# An antibody interface with the cysteine protease Prp

The target is the ribosomal processing cysteine protease Prp from Carboxydocella, and the sequence used may cover only one domain. The binder is an antibody Fv, numbered sequentially along each chain.

Target sequence: MITIEIFRTGTGEIKAYRFSGHAGARRPGETYDFLCGVVSMLALAITNGLTEVAGVEPRELTVADGYLYCVLPDNLAADRRLQARVLTETLALNAEQLSADHPEHVTVIKRRWT

Starting design: VH: QVQLQESGPGLVKPSETLSLTCTVSGGSVSSSNYSWGWIRQPPGKGLEWIGSILSSEYASYNPSLKSRVTISVDTSKNQFSLKMNSMTAADTAVYYCARTDNNRPSGGGRVGLAGFDYWGQGTLVTVSS VL: QSALTQPPSVSGAPGQRVAISCTGSSANLGIGHFVHWYQQLPRTAPKLLIYGNSQRASGVPDRFSGSQSGTSASLVITGLQPEDEADYFCQSYALFSGNSVFGTGTKVTVL

Here is the predicted structure of the unmutated complex.
Amino acid sequence: MITIEIFRTGTGEIKAYRFSGHAGARRPGETYDFLCGVVSMLALAITNGLTEVAGVEPRELTVADGYLYCVLPDNLAADRRLQARVLTETLALNAEQLSADHPEHVTVIKRRWT
Amino acid sequence: QVQLQESGPGLVKPSETLSLTCTVSGGSVSSSNYSWGWIRQPPGKGLEWIGSILSSEYASYNPSLKSRVTISVDTSKNQFSLKMNSMTAADTAVYYCARTDNNRPSGGGRVGLAGFDYWGQGTLVTVSS
Amino acid sequence: QSALTQPPSVSGAPGQRVAISCTGSSANLGIGHFVHWYQQLPRTAPKLLIYGNSQRASGVPDRFSGSQSGTSASLVITGLQPEDEADYFCQSYALFSGNSVFGTGTKVTVL
Repeated sequence: MITIEIFRTGTGEIKAYRFSGHAGARRPGETYDFLCGVVSMLALAITNGLTEVAGVEPRELTVADGYLYCVLPDNLAADRRLQARVLTETLALNAEQLSADHPEHVTVIKRRWT
Repeated sequence: QVQLQESGPGLVKPSETLSLTCTVSGGSVSSSNYSWGWIRQPPGKGLEWIGSILSSEYASYNPSLKSRVTISVDTSKNQFSLKMNSMTAADTAVYYCARTDNNRPSGGGRVGLAGFDYWGQGTLVTVSS
Repeated sequence: QSALTQPPSVSGAPGQRVAISCTGSSANLGIGHFVHWYQQLPRTAPKLLIYGNSQRASGVPDRFSGSQSGTSASLVITGLQPEDEADYFCQSYALFSGNSVFGTGTKVTVL
């Protein structure tokens, strides 16, 4: 089970996200966990998009085996804030789709950022 | 200038439990910037990842060993440990502790690029009947 | 679960180029996997050489380079030096697979 936690502020903006766990979704007769690859690419693509494309430096970023946690910085300029919003909402959209398509392996949890 | 040092018994009887400790100096085992791993190497053979730990809540294990391996952290002693149950002759190896830097590498933050950047000297564990 | 396949040995004269392959399957070296390379001198612990497919670790000369394509990765040493005689291991992992896999190892001999 992979858990994807989306942390939103009181205004509804995404402030942080966390991926944790392992997919465990092997096709019959295969040793490859296809869903592991899909979730890994979602997490890394959005996070690399923030850092390498938008130039948004996370306040916190931890990546370890079966774990990714990213916290967006405070007080972004308007263009950076918009870019971060597009990327993080794209992550949330696709995470919900994965959870809907693979509920036995992926769950999305909405959290309040306090 | 972080340093890692393995400690524990060099000889374990078959079916018994191996207990190894890695002492960390020049850094903190409790920092979320790092993960701590155990890797083994049978004499004259290749490397095998045993597991890694970020915190007591977040650890990953080699699926082939997961049923008999536990990795834990002792922040008060600045150590992390390996327990491996049901040892056999096939478990005879040099055991290494190592660190992974969870911070983004230099040059623009390539996420998920971490490797084991600091290693202990290794300790030979022989499983002998 | 299976180790990544590497040639048991490669050799070259000083100044030559050698390449070490690291071959897996989509299960252990494919989309979503990253490859690291380690150098192990005799009777020493491994040393990180290349991480994230192609990034050199601190202090590693630029004659070492890495790449990944498909289910394979490659370490290339140009301008081979006597001190490059060592064992070389690849490692792959995917972030949420719950497994990190090493290669079988390659001994580089400098003739």

The site combines a helical face, running from Cys36 to Glu52, with a strand from Arg59 to Ala64 and the turn at Asp65 and Gly66 that leads into Tyr67. Ile2, Phe19, His22 and Tyr32 also contribute. All structures and binding outcomes here come from computer models, and none is measured. Each candidate is made from the best design so far, the incumbent, and compared with it.

## The CDR3 loops and their neighbors

Taken together, heavy-chain Ser35Gly/Val111Ile and light-chain Gly32Gln/Phe96Leu appear to disfavor predicted binding strongly. In the starting design, heavy-chain Val111 lies against the target's Leu44, Thr47, Asn48 and Val63, while light-chain Phe96 contacts its Ile2, Phe19, Val39, Ser40 and Gly66. The other mutated residues only graze the target. Leucine may be too small to replace the ring, but the candidate cannot be placed reliably on the target, so the cause remains uncertain. The starting design stays.

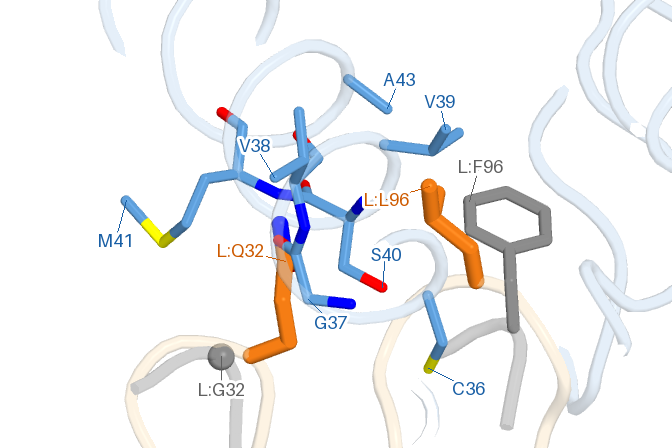
Light-chain Phe96Leu/Gly32Gln laid onto the earlier pose near target Val39, Ser40 and Met41, with old side chains gray, new ones orange and target residues blue. Each close-up shows one of several predicted models, with close polar atoms joined by dashes; a bond that most other predictions lack is treated as absent in the text.

The predicted interaction between the target and the heavy-chain Asn33Tyr/Pro105Ser/Gly107Arg/Gly112Ala variant benefits. Tyrosine just reaches the target's Glu60 and Thr62, where asparagine had no stable contact. Alanine brushes target Val63 as glycine did, and positions 105 and 107 make no lasting contact before or after. Heavy-chain Leu113 gains packing on target Ala64, while light-chain Leu95 loses target Val63. Replacing glycines may steady CDR-H3, although no mutation can be credited alone. This candidate becomes the incumbent.

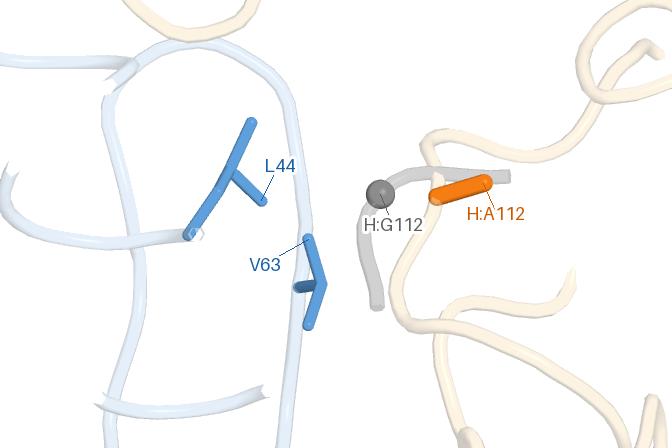
Heavy-chain Gly112Ala with target Leu44 and Val63.

With heavy-chain Leu54Ile/Arg104Ile and light-chain Ala27Arg/Leu95Ile applied, binding is presumably reduced in the model. In CDR-H2, position 54 keeps the target's Tyr67 but loses its Ala64. Position 104 trades contact with target Thr51 and salt bridges to Glu52 and Glu57 for a backbone hydrogen bond to Leu61 and packing on Val63. Light-chain position 27 stays against target Tyr32, and position 95 keeps its contacts and adds Val63. These mixed changes identify no single cause, and the mutations are dropped.

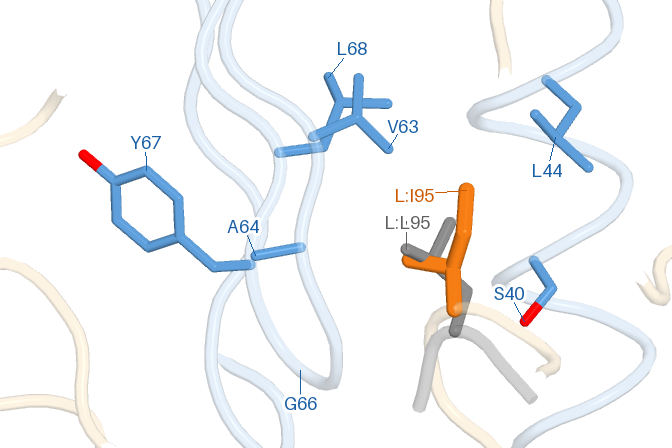
Light-chain Leu95Ile among target Leu44, Val63 and Gly66.

## The light-chain side of the site

For the light-chain Ser97Met candidate, the predicted verdict is an impaired binder. This CDR-L3 serine lightly touches the target's His22, Arg26, Cys36 and Asp65. Methionine settles against Cys36, but neighboring light-chain Phe96 loses the target's Ile2. The longer side chain may gain its own contact by displacing a more valuable one. Serine is retained.

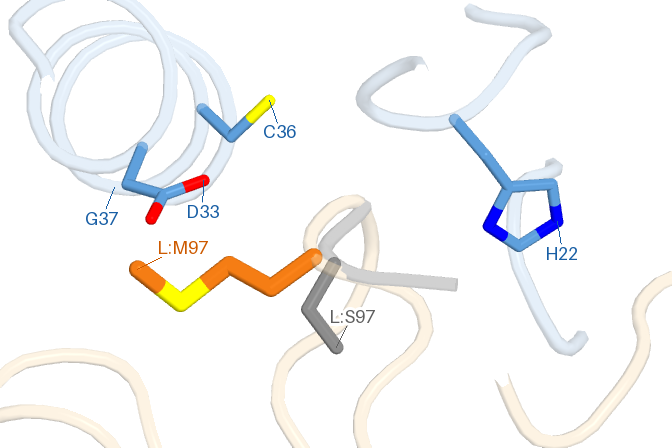
Light-chain Ser97Met near target His22 and Cys36.

For predicted binding to the target, light-chain Ala94Gly is beneficial. Both residues only skim the target's Asp65, and the new packing appears elsewhere, between heavy-chain Arg110 and target Glu52. Glycine permits backbone angles that alanine resists and may let CDR-L3 settle more comfortably, but the local contacts do not explain the gain. The mutation is carried forward.

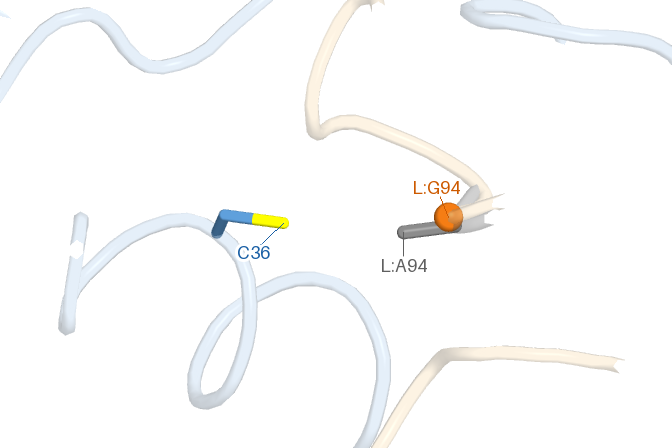
Light-chain Ala94Gly with target Cys36.

As a group, heavy-chain Ala59Ser/Phe116Pro and light-chain Leu29Ile/Ile31Pro appear to favor binding in the prediction. In CDR-L1, proline packs on the target's Met41 as isoleucine did, offering a nonpolar surface on a more rigid backbone. Heavy-chain position 59 still grazes target His22, and the other mutated positions remain without steady contact. Heavy-chain Ser60 gains packing on target Asp65, while heavy-chain Arg110 loses its packing on Glu52. The gain may reflect loop shape, and the whole set enters the incumbent.

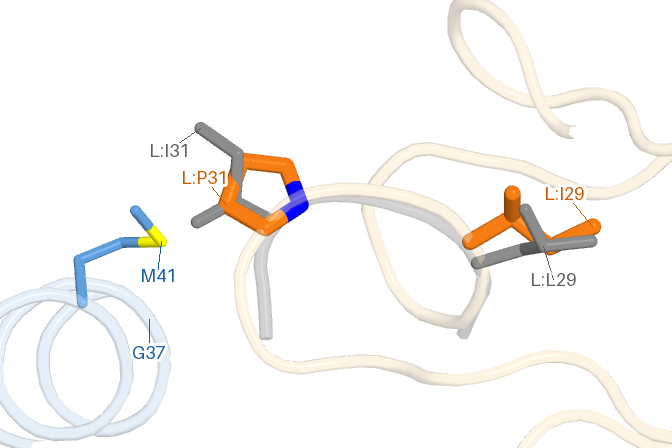
Light-chain Ile31Pro/Leu29Ile with target Gly37 and Met41.

## Around the rim and along the helix

The modelled interaction between the target and the variant carrying heavy-chain Leu54Thr/Ser60Ala/Ser105His and light-chain Gly98Leu suffers greatly. Threonine gives up leucine's packing on target Tyr67, and alanine cannot make serine's hydrogen bond to Asp65. Histidine leaves the target's Glu60 and Leu61 for Thr51, Pro58 and a hydrogen bond to Glu57, while the new light-chain leucine presses on His22.

The whole pose shifts. Heavy-chain Ser52 and Tyr58 find new hydrogen bonds, but heavy-chain Asn102 and Arg104 lose their backbone bonds to target Val63 and Leu61. Losing this pairing with the strand plausibly outweighs the gains. The incumbent stands.

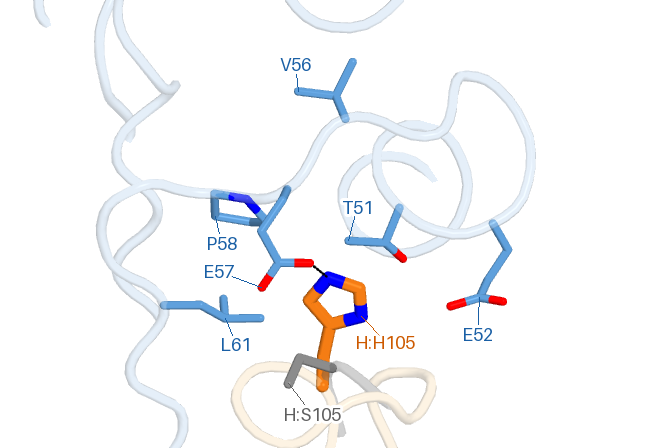
Heavy-chain Ser105His near target Thr51, Glu57 and Pro58, with the old binder laid onto the new pose.

With light-chain Asn99Leu applied, predicted binding is maintained. Asparagine has no steady partner, and leucine only just reaches the target's Arg26. Light-chain Phe96 and Ser97 gain packing on target Tyr67 and Cys36, respectively, without a clear benefit. A hydrophobic side chain this far out probably buries little surface, and it is not adopted.

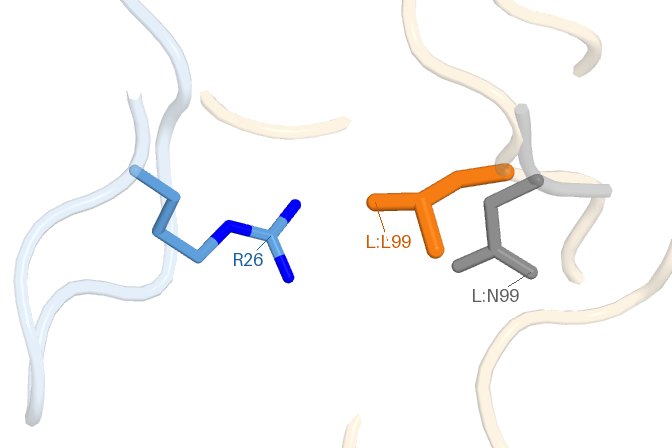
Light-chain Asn99Leu beside target Arg26.

The computed verdict on light-chain Gly32Val is an equivalent binder. Valine turns glycine's faint contacts with the target's Ser40, Met41 and Leu44 into firm packing, and light-chain Phe96 gains target Tyr67. A nonpolar side chain suits this helical face, but the backbone cost of replacing glycine may cancel the benefit. Glycine stays.

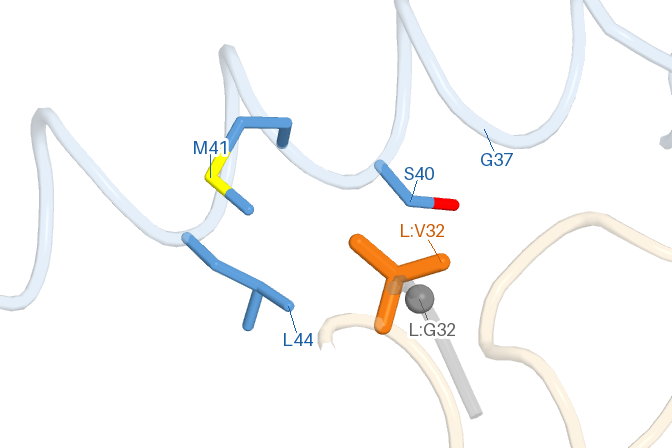
Light-chain Gly32Val against target Ser40, Met41 and Leu44.

For binding to the target, heavy-chain Gly109Lys/Arg110Leu with light-chain Ala27Phe/Phe96Gln is predicted to be highly detrimental. Glutamine touches the target's Cys36 and hydrogen-bonds with Ser40, but loses the ring's packing on Ile2, Phe19, Val39 and Gly66, along with a backbone bond to Ala23. Light-chain position 27 loses target Thr31. In the heavy chain, lysine gives up glycine's backbone bond to target Glu52, while leucine gains packing on Asn48.

A polar amide is a poor match for the largely nonpolar pocket, making Phe96Gln a likely contributor, though it is not tested alone. The set is discarded.

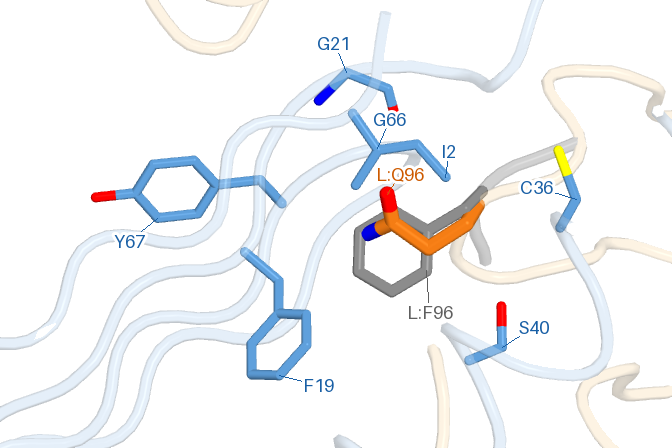
Light-chain Phe96Gln with target Ile2, Phe19, Cys36 and Ser40.

Taken on its own, light-chain Ser26Asn appears binding-neutral in the model. Serine barely reaches the target's Tyr32, and asparagine makes no stable contact. So faint a touch presumably contributes little, and the incumbent is unchanged.

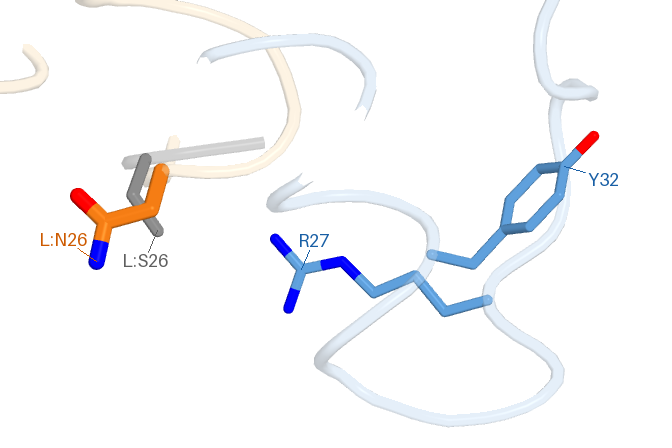
Light-chain Ser26Asn near target Arg27 and Tyr32.

## The strand edge and the Asp65 turn

The predicted interaction between the target and the heavy-chain Arg104Phe variant is essentially unaffected. In this incumbent, arginine no longer forms its earlier salt bridges. It packs on target Leu61 and Val63 and bonds backbone to backbone with Leu61. Phenylalanine does the same, although heavy-chain Val111 loses target Thr47. The position seems to supply backbone pairing and nonpolar surface more than charge. Arginine is kept.

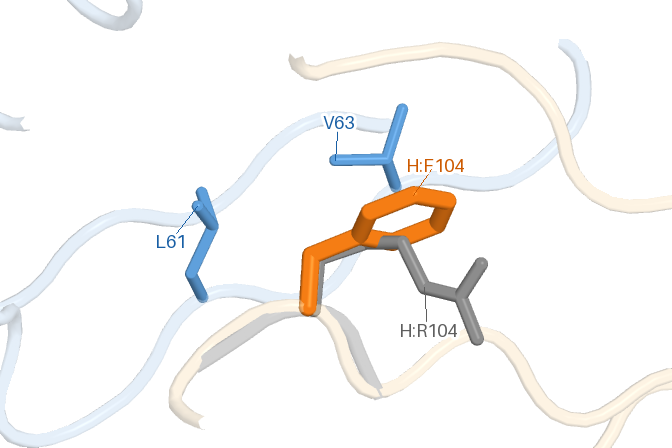
Heavy-chain Arg104Phe against target Leu61 and Val63.

With heavy-chain Tyr33Thr/Arg104Tyr/Ser105Asp/Leu113Phe applied, modelled binding is sharply reduced. Tyr33 now packs on the target's Glu60 and Thr62, whereas the shorter threonine only grazes Thr62. Tyrosine at 104 keeps target Leu61 but loses Val63. Aspartate loses serine's contacts with Glu60 and Leu61, possibly because the glutamate repels it. Phenylalanine keeps leucine's hold on target Val63 and Ala64 and adds Asp65, which heavy-chain Trp49 and light-chain Tyr93 also engage. Weaker coverage of the strand may explain the loss, and none of these mutations is retained.

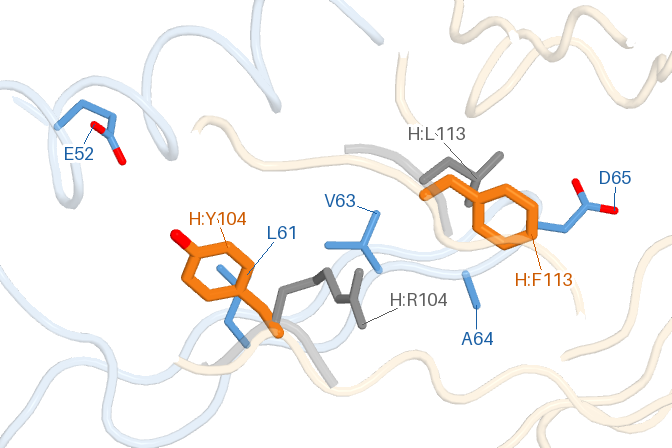
Heavy-chain Leu113Phe/Arg104Tyr along target Leu61, Val63, Ala64 and Asp65.

For light-chain Tyr93Ser, the predicted verdict is an improved binder. Tyrosine packs on the target's Asp65, while serine makes no steady contact. Removing a contact can help if it was a costly one: the ring may crowd the turn or screen the carboxylate from water, though the contacts alone do not establish this. This candidate becomes the incumbent.

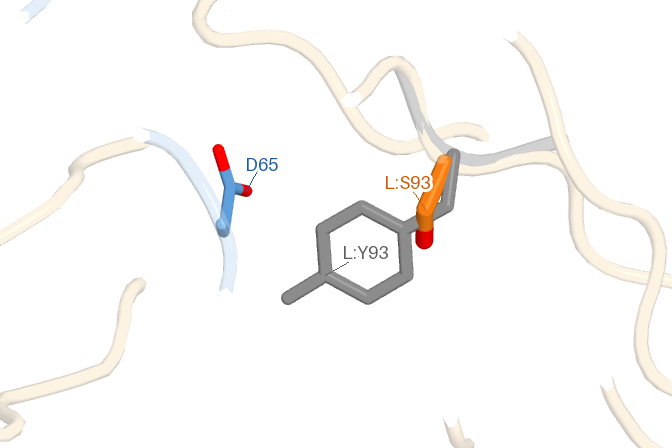
Light-chain Tyr93Ser beside target Asp65.

For predicted binding, heavy-chain Ser105Lys is neutral. Serine lies against the target's Glu60 and Leu61 and now forms a backbone hydrogen bond with Leu61. Lysine instead packs on Arg59 and bonds to its backbone. The new attachment to the strand seems to compensate for the old, and serine remains.

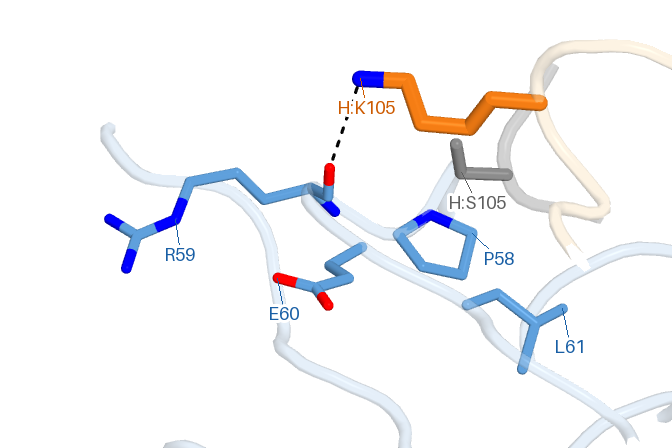
Heavy-chain Ser105Lys along target Arg59, Glu60 and Leu61.

Taken on its own, heavy-chain Val111Ile appears to leave predicted binding unchanged. Isoleucine preserves valine's packing on target Leu44, Thr47, Asn48 and Val63 and its backbone bond to Asn48, and also reaches Leu61. Heavy-chain Tyr33 gains packing on target Thr62, while heavy-chain Ser60 loses packing on Asp65. The groove evidently has room for the extra carbon, which suggests that other mutations drove the first candidate's loss, although the background differs. Valine stays.

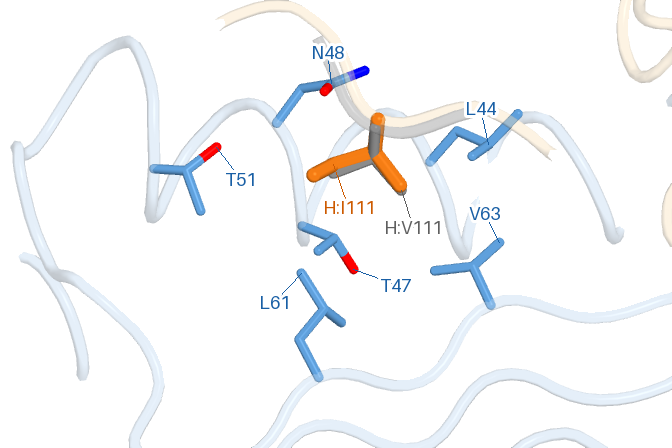
Heavy-chain Val111Ile among target Leu44, Thr47, Asn48, Leu61 and Val63.

The modelled interaction between the target and the light-chain Leu95Met variant is about the same as the incumbent's. Methionine keeps leucine's packing on target Leu44 and its backbone bond with Gly66, and extends to Leu68. Either hydrophobic side chain seems adequate, and leucine is retained.

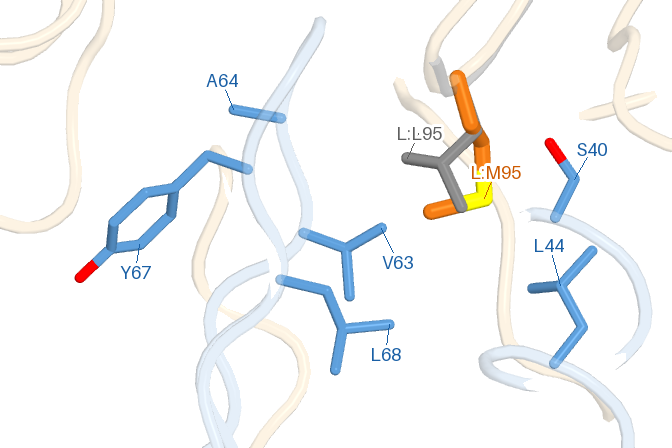
Light-chain Leu95Met near target Leu44 and Leu68.

## What Prp wants from a binder

The best design is the incumbent established by light-chain Tyr93Ser. It also carries light-chain Leu29Ile/Ile31Pro/Ala94Gly and heavy-chain Asn33Tyr/Ala59Ser/Pro105Ser/Gly107Arg/Gly112Ala/Phe116Pro. It is predicted to bind far better than the start, with a confidently modelled interface.

Final design: VH: QVQLQESGPGLVKPSETLSLTCTVSGGSVSSSYYSWGWIRQPPGKGLEWIGSILSSEYSSYNPSLKSRVTISVDTSKNQFSLKMNSMTAADTAVYYCARTDNNRSSRGGRVALAGPDYWGQGTLVTVSS VL: QSALTQPPSVSGAPGQRVAISCTGSSANIGPGHFVHWYQQLPRTAPKLLIYGNSQRASGVPDRFSGSQSGTSASLVITGLQPEDEADYFCQSSGLFSGNSVFGTGTKVTVL

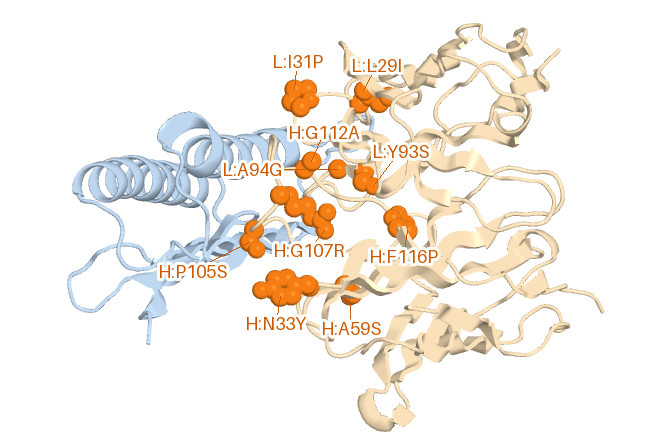
The final complex, with the target pale blue, the binder pale orange and side chains that differ from the start shown as orange spheres.

The predictions favor hydrophobic anchors. Light-chain Phe96 fills the pocket formed by target Ile2, Phe19 and Val39, and both candidates that replace it fare much worse, albeit with other mutations present. An aliphatic residue suits heavy-chain position 111 (valine or isoleucine) and light-chain position 95 (leucine or methionine), both against target Leu44. Light-chain Pro31 covers target Met41, and heavy-chain Leu54 and Tyr58 cover Tyr67.

They also favor backbone pairing between heavy-chain positions 102, 104 and 105 and the target's Val63 and Leu61, flanked by heavy-chain Tyr33 and Leu113. Position 104 accepts arginine or phenylalanine, and 105 accepts serine or lysine. Near target Asp65, small residues are preferred: heavy-chain Ser60 supplies a hydrogen bond, and light-chain Ser93 and Gly94 each improve predicted binding when introduced alone.

The models argue against methionine at light-chain position 97 and, less certainly, against a smaller or polar residue at light-chain 96, an acid facing target Glu60, or changes that pull CDR-H3 off the strand. Extra packing alone brings no reliable predicted gain, so a new contact is best judged by what happens to the existing anchors.